The target is a peptidase A2 domain-containing protein from Chlamydomonadales.

Target sequence: MCERLLGELCVRVRVMCRVKIRGNIINVFLLVDTGAPVTEFSPSVFTALGCDAVPVAAMVNLGGYRRTQVRLCDQGEHGNHRDIPILGADFMKRHNCLLQVNYADETVTIRFP

Starting minibinder: MEIRLSRRDGRLITRNEDGEVLTEVPADASREEFREAVEAALARARAAGIDLDREAVLVPDSVRGPLILPE

In silico complex, binder last:
Amino acid sequence: MCERLLGELCVRVRVMCRVKIRGNIINVFLLVDTGAPVTEFSPSVFTALGCDAVPVAAMVNLGGYRRTQVRLCDQGEHGNHRDIPILGADFMKRHNCLLQVNYADETVTIRFP
Amino acid sequence: MEIRLSRRDGRLITRNEDGEVLTEVPADASREEFREAVEAALARARAAGIDLDREAVLVPDSVRGPLILPE
């Protein structure tokens, strides 16, 4: 029961953000994660943006928000980076986002004021 | 901008605050079907003169791992 609800609402919620850096534009589907303190890109996102070397951090236009700091996701115990980019609490706090999850109605509301 | 996401009758639906459907896909949609639905929604927005910088979505099970669309 709990796993099904999480799989249908919590783990499936992504925000597609247009990402712009130095003339390159892509659309990235970020996992909304209130438990992540920082917004993170996977190496694949930086590669898709045309970065020859994957930076530890960058300033991008993320979802229409200029000068958004994003970091390279941490390497795990096996040296592998997380491959799903994360929209973290730093972004949501800075931009006063509202995230509401109603498990009874199986709905999620996200507000970007 | 407020985006409302729901699952109804085996479908994943995204609505704006006016109640307009932005995307709607079967929950069992393939990765390709989902990508096509999102691209169609982006095309509709461009045709309407709306620049979609952000779009919240529920993704089907087939969308595992990263998903990146070129402009």

All structures and binding effects here are computed predictions rather than measurements.

## Position 71

How does p.Glu71Gln affect the binder's recognition of the target? Predicted recognition looks essentially the same. The binder's terminal glutamate rests against target Ile25, while glutamine only grazes Ile25 and Asn27. This contact seems to matter little, and the starting design stays.

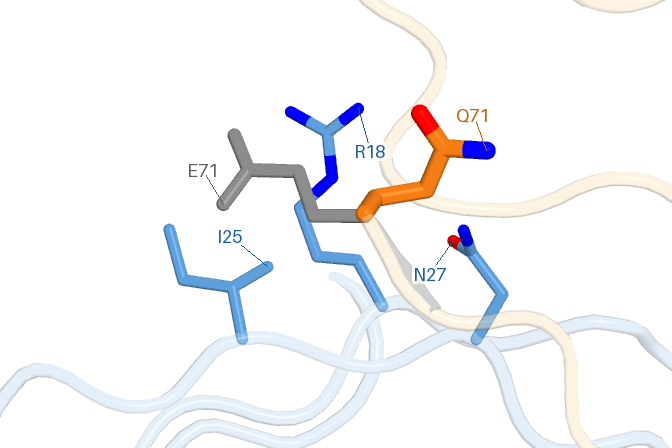
p.Glu71Gln near target Arg18, Ile25 and Asn27, with the old side chain gray, the new one orange and target residues blue. The close-ups each come from a single predicted structure, whose polar contacts are dashed; the discussion ignores those that don't recur across predictions.

## Positions 2 and 4

What do p.Glu2Ile and p.Arg4Ser do to binding strength? Predicted strength is about unchanged. In the binder's first strand, Glu2 lies against target Thr109 and Arg111, and isoleucine keeps the Arg111 contact. Position 4 hardly reaches the target with either side chain. Neither mutation is kept.

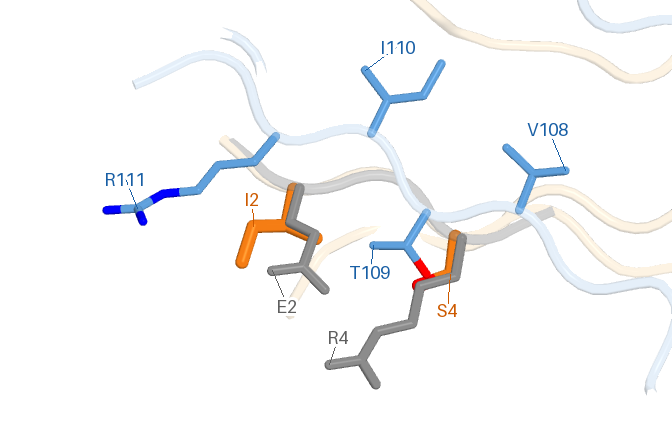
p.Glu2Ile and p.Arg4Ser beside target Val108, Thr109, Ile110 and Arg111.

## Position 2

Is the p.Glu2Gln mutant a better binder, a worse one or equivalent? Equivalent, by prediction. Glutamine still touches target Thr109 but lets go of Arg111, while binder Val59 gains a backbone hydrogen bond to target Arg12. A negative charge here appears dispensable. The starting design stands.

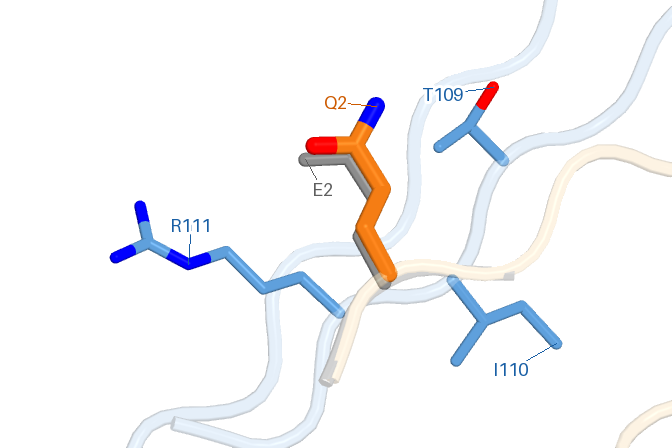
p.Glu2Gln beside target Thr109, Ile110 and Arg111.

## Position 34

What happens to recognition with p.Phe34Leu? It is predicted to improve. Phe34, in the binder's helix, sits against target Phe29, whereas leucine makes no lasting target contact. Binder Val57 and Val59 also lose contacts with target Arg14 and Arg12, respectively. These losses do not explain the gain, but the mutant becomes the best design so far.

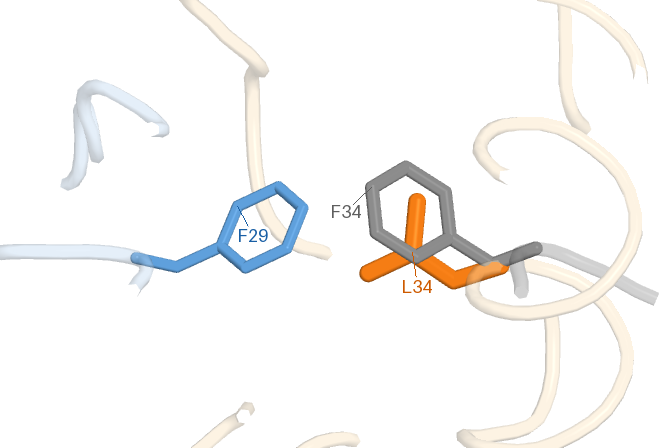
p.Phe34Leu and target Phe29.

## Position 5

How does p.Leu5Tyr change binding strength? Predicted strength decreases. Binder Leu5 nestles against target Val13 and Val108 and forms a backbone hydrogen bond with Val108. Tyrosine loses all of this, only brushing target Cys10, Val11 and Glu106. Its larger, more polar side chain may suit this hydrophobic spot poorly. Leucine stays.

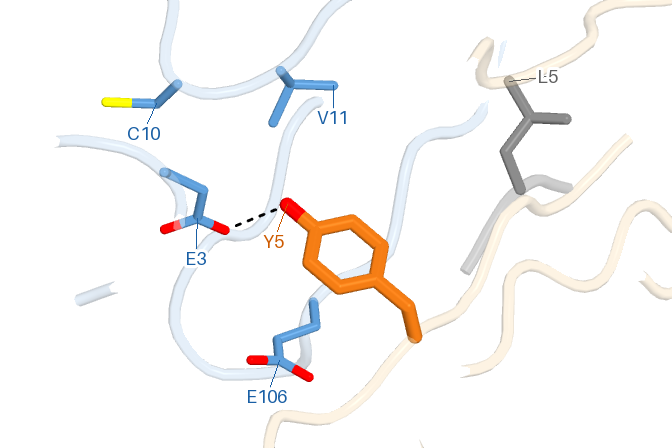
p.Leu5Tyr near target Glu3, Cys10, Val11 and Glu106, with the old binder laid onto the new pose.

## Positions 1 and 5

Do p.Met1Leu and p.Leu5Glu make a better, worse or equivalent binder? A worse one, in the model. Position 1 loses its packing and backbone bond with target Phe112. Glu5 leaves the hydrophobic patch, forming a salt bridge with target Arg12 and a backbone bond with Glu106. Binder Ile3 switches its backbone partner from target Ile110 to Val108, so the strand appears to slip out of register. A charge at position 5 is a plausible cause, though the mutations are not separated. Both are dropped.

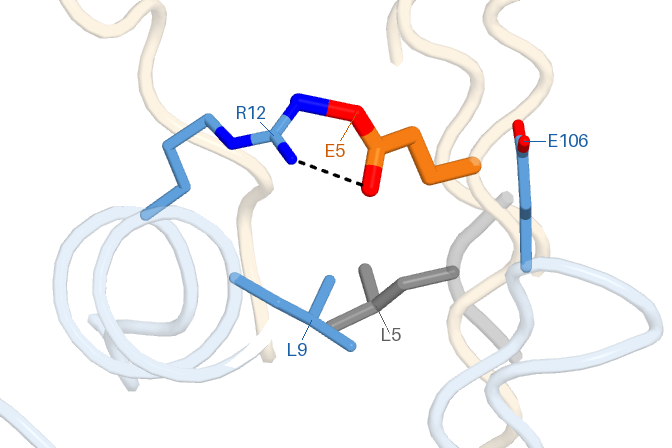
p.Leu5Glu near target Leu9, Arg12 and Glu106, with the old binder laid onto the new pose.

## Back to position 2

How well is the target recognized after p.Glu2Gly? Predicted recognition suffers. Glycine has no side chain to lay against target Thr109 and Arg111, and its flexibility tends to destabilize strands. Since glutamine and isoleucine are tolerated, having a side chain probably matters more than having a negative charge. Glu2 remains.

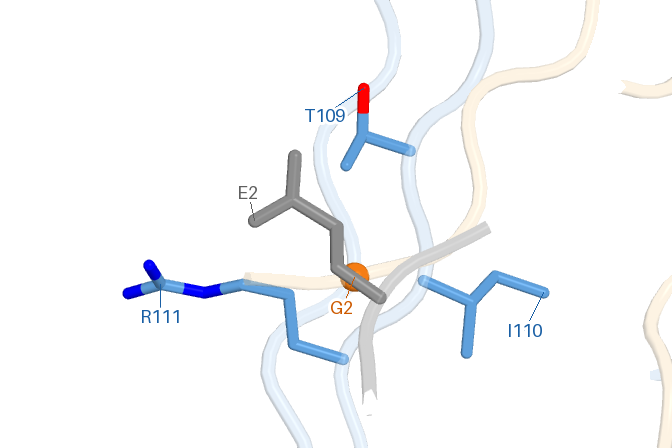
p.Glu2Gly beside target Thr109, Ile110 and Arg111.

## Positions 55 and 68

What is the impact of p.Glu55Ile and p.Ile68Val on binding strength? Little, according to the prediction. Like glutamate, Ile55 lies against target Met16 and bonds to its backbone. The shorter Val68 keeps target Ile26 but loses Ser44, Val45 and Ala48, while binder Val59 regains its backbone bond with target Arg12. The pair is not carried forward.

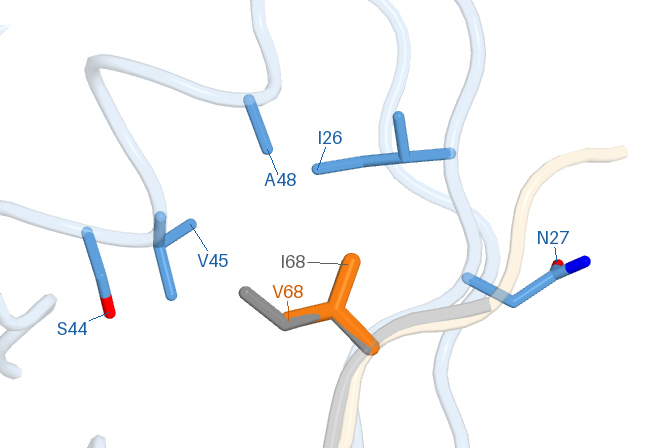
p.Ile68Val with target Ile26, Asn27, Ser44, Val45 and Ala48.

## Position 55

Is p.Glu55Arg better, worse or equivalent? The predicted binding is equivalent. Arginine preserves both the backbone bond and the packing with target Met16. Reversing the charge has so little effect that charge seems unimportant at this strand position. Glu55 stays for now.

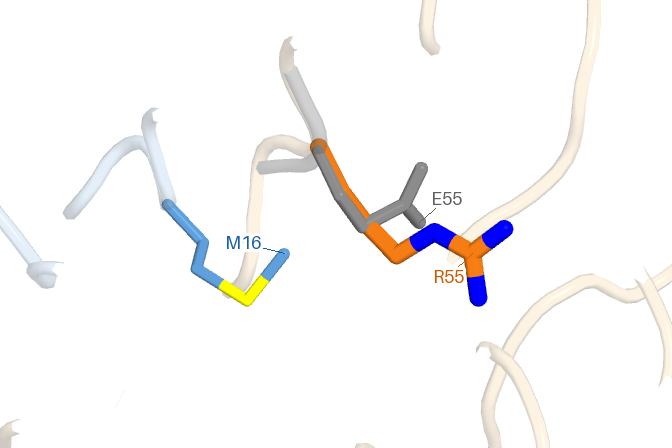
p.Glu55Arg beside target Met16.

## Position 6

Does p.Ser6Tyr alter recognition? It looks much the same in the model. Serine scarcely reaches target Glu106 and Thr107, while tyrosine settles against Thr107. Binder Leu5 also picks up target Ile110, and binder Val59 bonds to target Arg12. The extra contacts bring no clear benefit, so Ser6 stays.

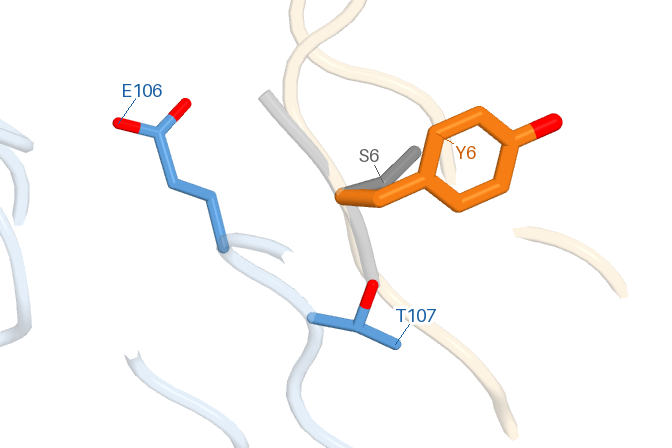
p.Ser6Tyr beside target Glu106 and Thr107.

## Positions 2 and 55

How does binding strength respond to p.Glu2Lys with p.Glu55Met? It is predicted to fall. Lysine keeps target Thr109 but puts a positive charge near target Arg111. Met55 holds the backbone bond with target Met16 but loses the packing. Repulsion, lost packing or both could outweigh the few contacts gained around target Cys10, Val11 and Arg12. Neither mutation is retained.

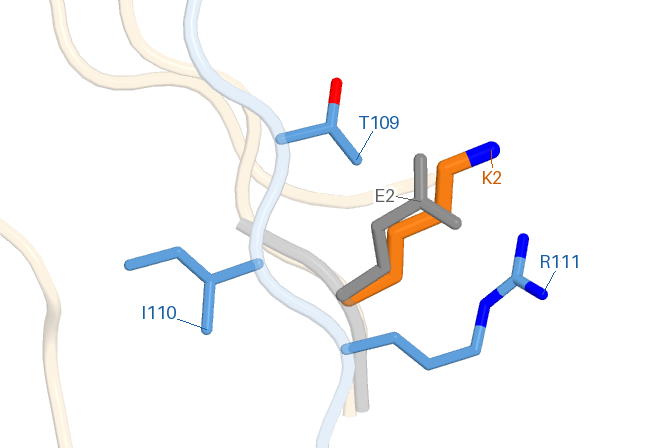
p.Glu2Lys beside target Thr109, Ile110 and Arg111.

## Positions 5 and 55

Where does combining p.Leu5Tyr and p.Glu55Arg leave the binder? Worse off, by prediction. This time tyrosine keeps the backbone bond with target Val108 and touches Val11, Val13 and Val108, while Arg55 preserves the contacts with target Met16. The contacts alone do not explain the decline. Tyrosine is the likelier cause, since it hurts on its own and Arg55 does not. The pair is set aside.

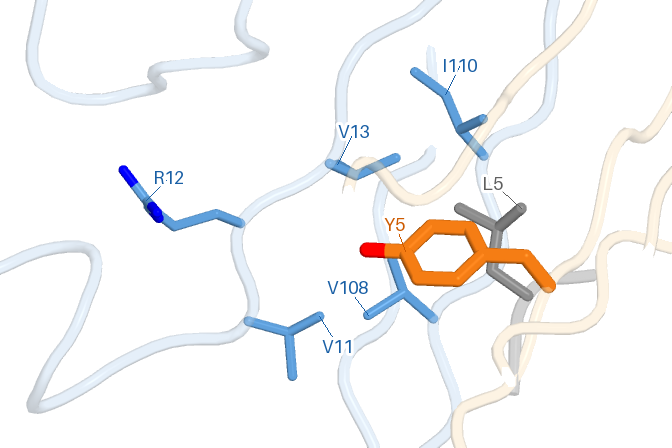
p.Leu5Tyr among target Val11, Arg12, Val13, Val108 and Ile110.

## Positions 54 and 67

What do p.Arg54Lys and p.Leu67Arg mean for recognition? Modelled recognition suffers. Binder Arg54 hydrogen bonds to the backbone of target Gly63 and lies against Tyr65 and Phe112, whereas lysine merely skims Gly63.

Arg67 keeps the backbone bond with target Phe29 but trades leucine's packing there for a salt bridge with target Asp83, close to the positive charge of target Arg14. Binder Gly65 and Pro66 lose their target contacts too. Either mutation could be responsible, and both are discarded.

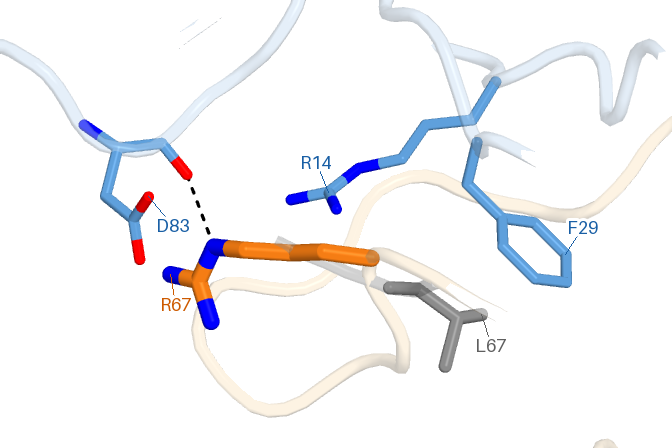
p.Leu67Arg with target Arg14, Phe29 and Asp83.

## Position 3

What is the effect of p.Ile3Phe on binding strength? Predicted strength increases. Isoleucine offers just a backbone bond to target Ile110. Phenylalanine keeps it and adds packing against Ile110 and Phe112, probably because its ring reaches hydrophobic surface that isoleucine cannot. Binder Val57 and Val59 also recover contacts with target Arg14 and Arg12, though binder Ile68 loses target Ser44. This mutant, which retains Leu34, is now the best design so far.

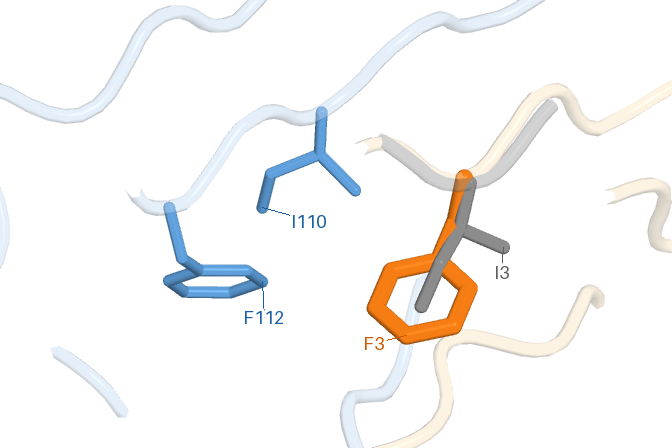
p.Ile3Phe with target Ile110 and Phe112.

## Back to positions 55 and 68

Are p.Glu55Leu and p.Ile68Val together better, worse or equivalent? Better, in the prediction. In the Phe3 design, Glu55 makes only a backbone bond with target Met16, and leucine adds hydrophobic packing against it. Val68 keeps target Ile26 while giving up Val45 and Ala48.

Leucine may suit methionine's greasy side chain, but the credit belongs to the pair. The earlier Ile55 and Val68 combination makes no clear difference, although it lacks Phe3. Both mutations join the best design so far.

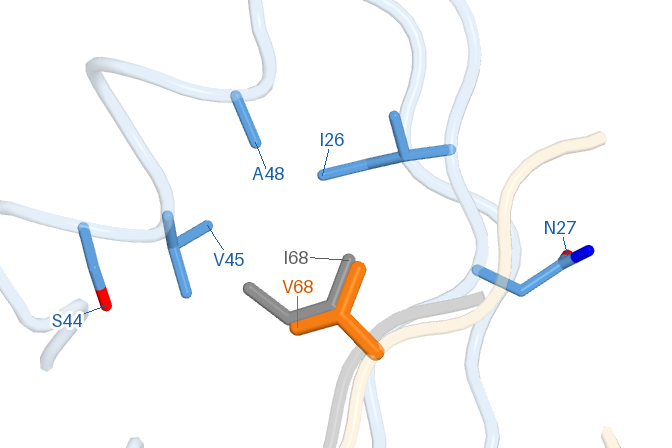
p.Ile68Val with target Ile26, Asn27, Ser44, Val45 and Ala48.

## Positions 55 and 69

How do p.Leu55Met and p.Leu69Thr affect recognition? It is predicted to suffer. Met55 loses the backbone bond and nearly all contact with target Met16. The small, polar Thr69 hydrogen bonds to target Asn27 but gives up leucine's backbone pairing there and its packing against target Phe29. Binder Glu2, Phe3 and Leu5 lose contacts as well, and new ones appear elsewhere, suggesting a wider shift that cannot be pinned on either mutation. Neither is kept.

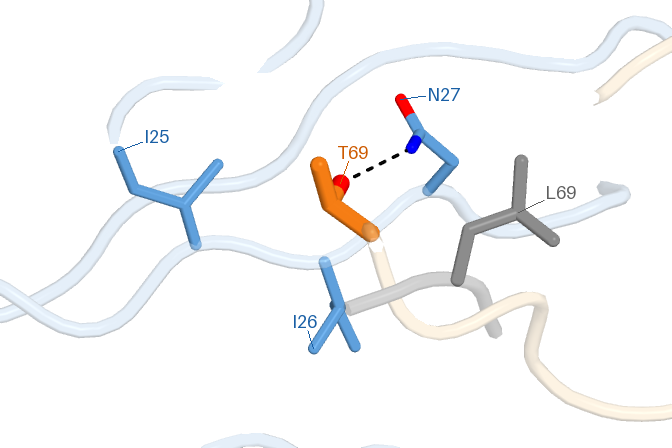
p.Leu69Thr near target Ile25, Ile26 and Asn27, with the old binder laid onto the new pose.

## What this target wants

The best design overall carries p.Ile3Phe, p.Phe34Leu, p.Glu55Leu and p.Ile68Val. It is predicted to bind far better than the start, with a confidently modelled interface.

Final sequence: MEFRLSRRDGRLITRNEDGEVLTEVPADASREELREAVEAALARARAAGIDLDRLAVLVPDSVRGPLVLPE

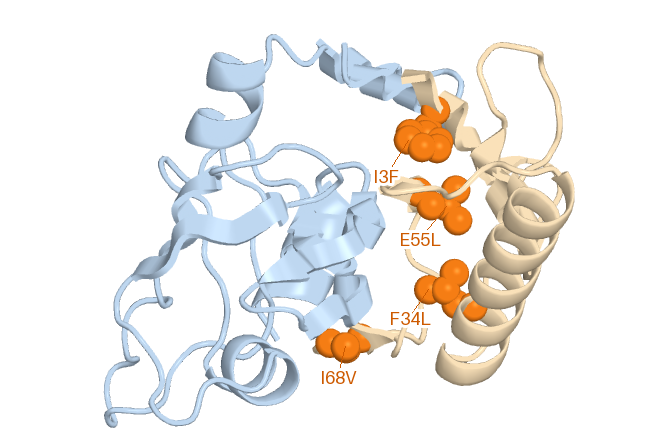
The final complex, with the target pale blue, the binder pale orange and side chains that differ from the start as orange spheres.

The predictions favor a binder that pairs backbone to backbone along three stretches. Binder positions 1, 3, 5 and 7 follow the target from Phe112 to Glu106, positions 53, 55, 57 and 59 follow Arg18 to Arg12, and positions 67 and 69 meet Phe29 and Asn27.

On this framework, they favor well-fitted hydrophobic side chains: binder Phe3 against target Ile110 and Phe112, and binder Leu5 against target Val13 and Val108. Evidence from paired mutations also supports binder Leu55 on target Met16, binder Leu67 and Leu69 on target Phe29, and binder Arg54 by target Gly63 and Tyr65. In the binder, valine suffices at 68, leucine beats phenylalanine at 34, and the changes tried at 4, 6 and 71 matter little.

The predictions disfavor glycine at binder position 2 and tyrosine at 5. Lysine at 2, glutamate at 5 and methionine at 55 are suspect too, though each appears only in paired mutations. Trading hydrophobic packing for a salt bridge or hydrogen bond brings no predicted gain in any mutant here.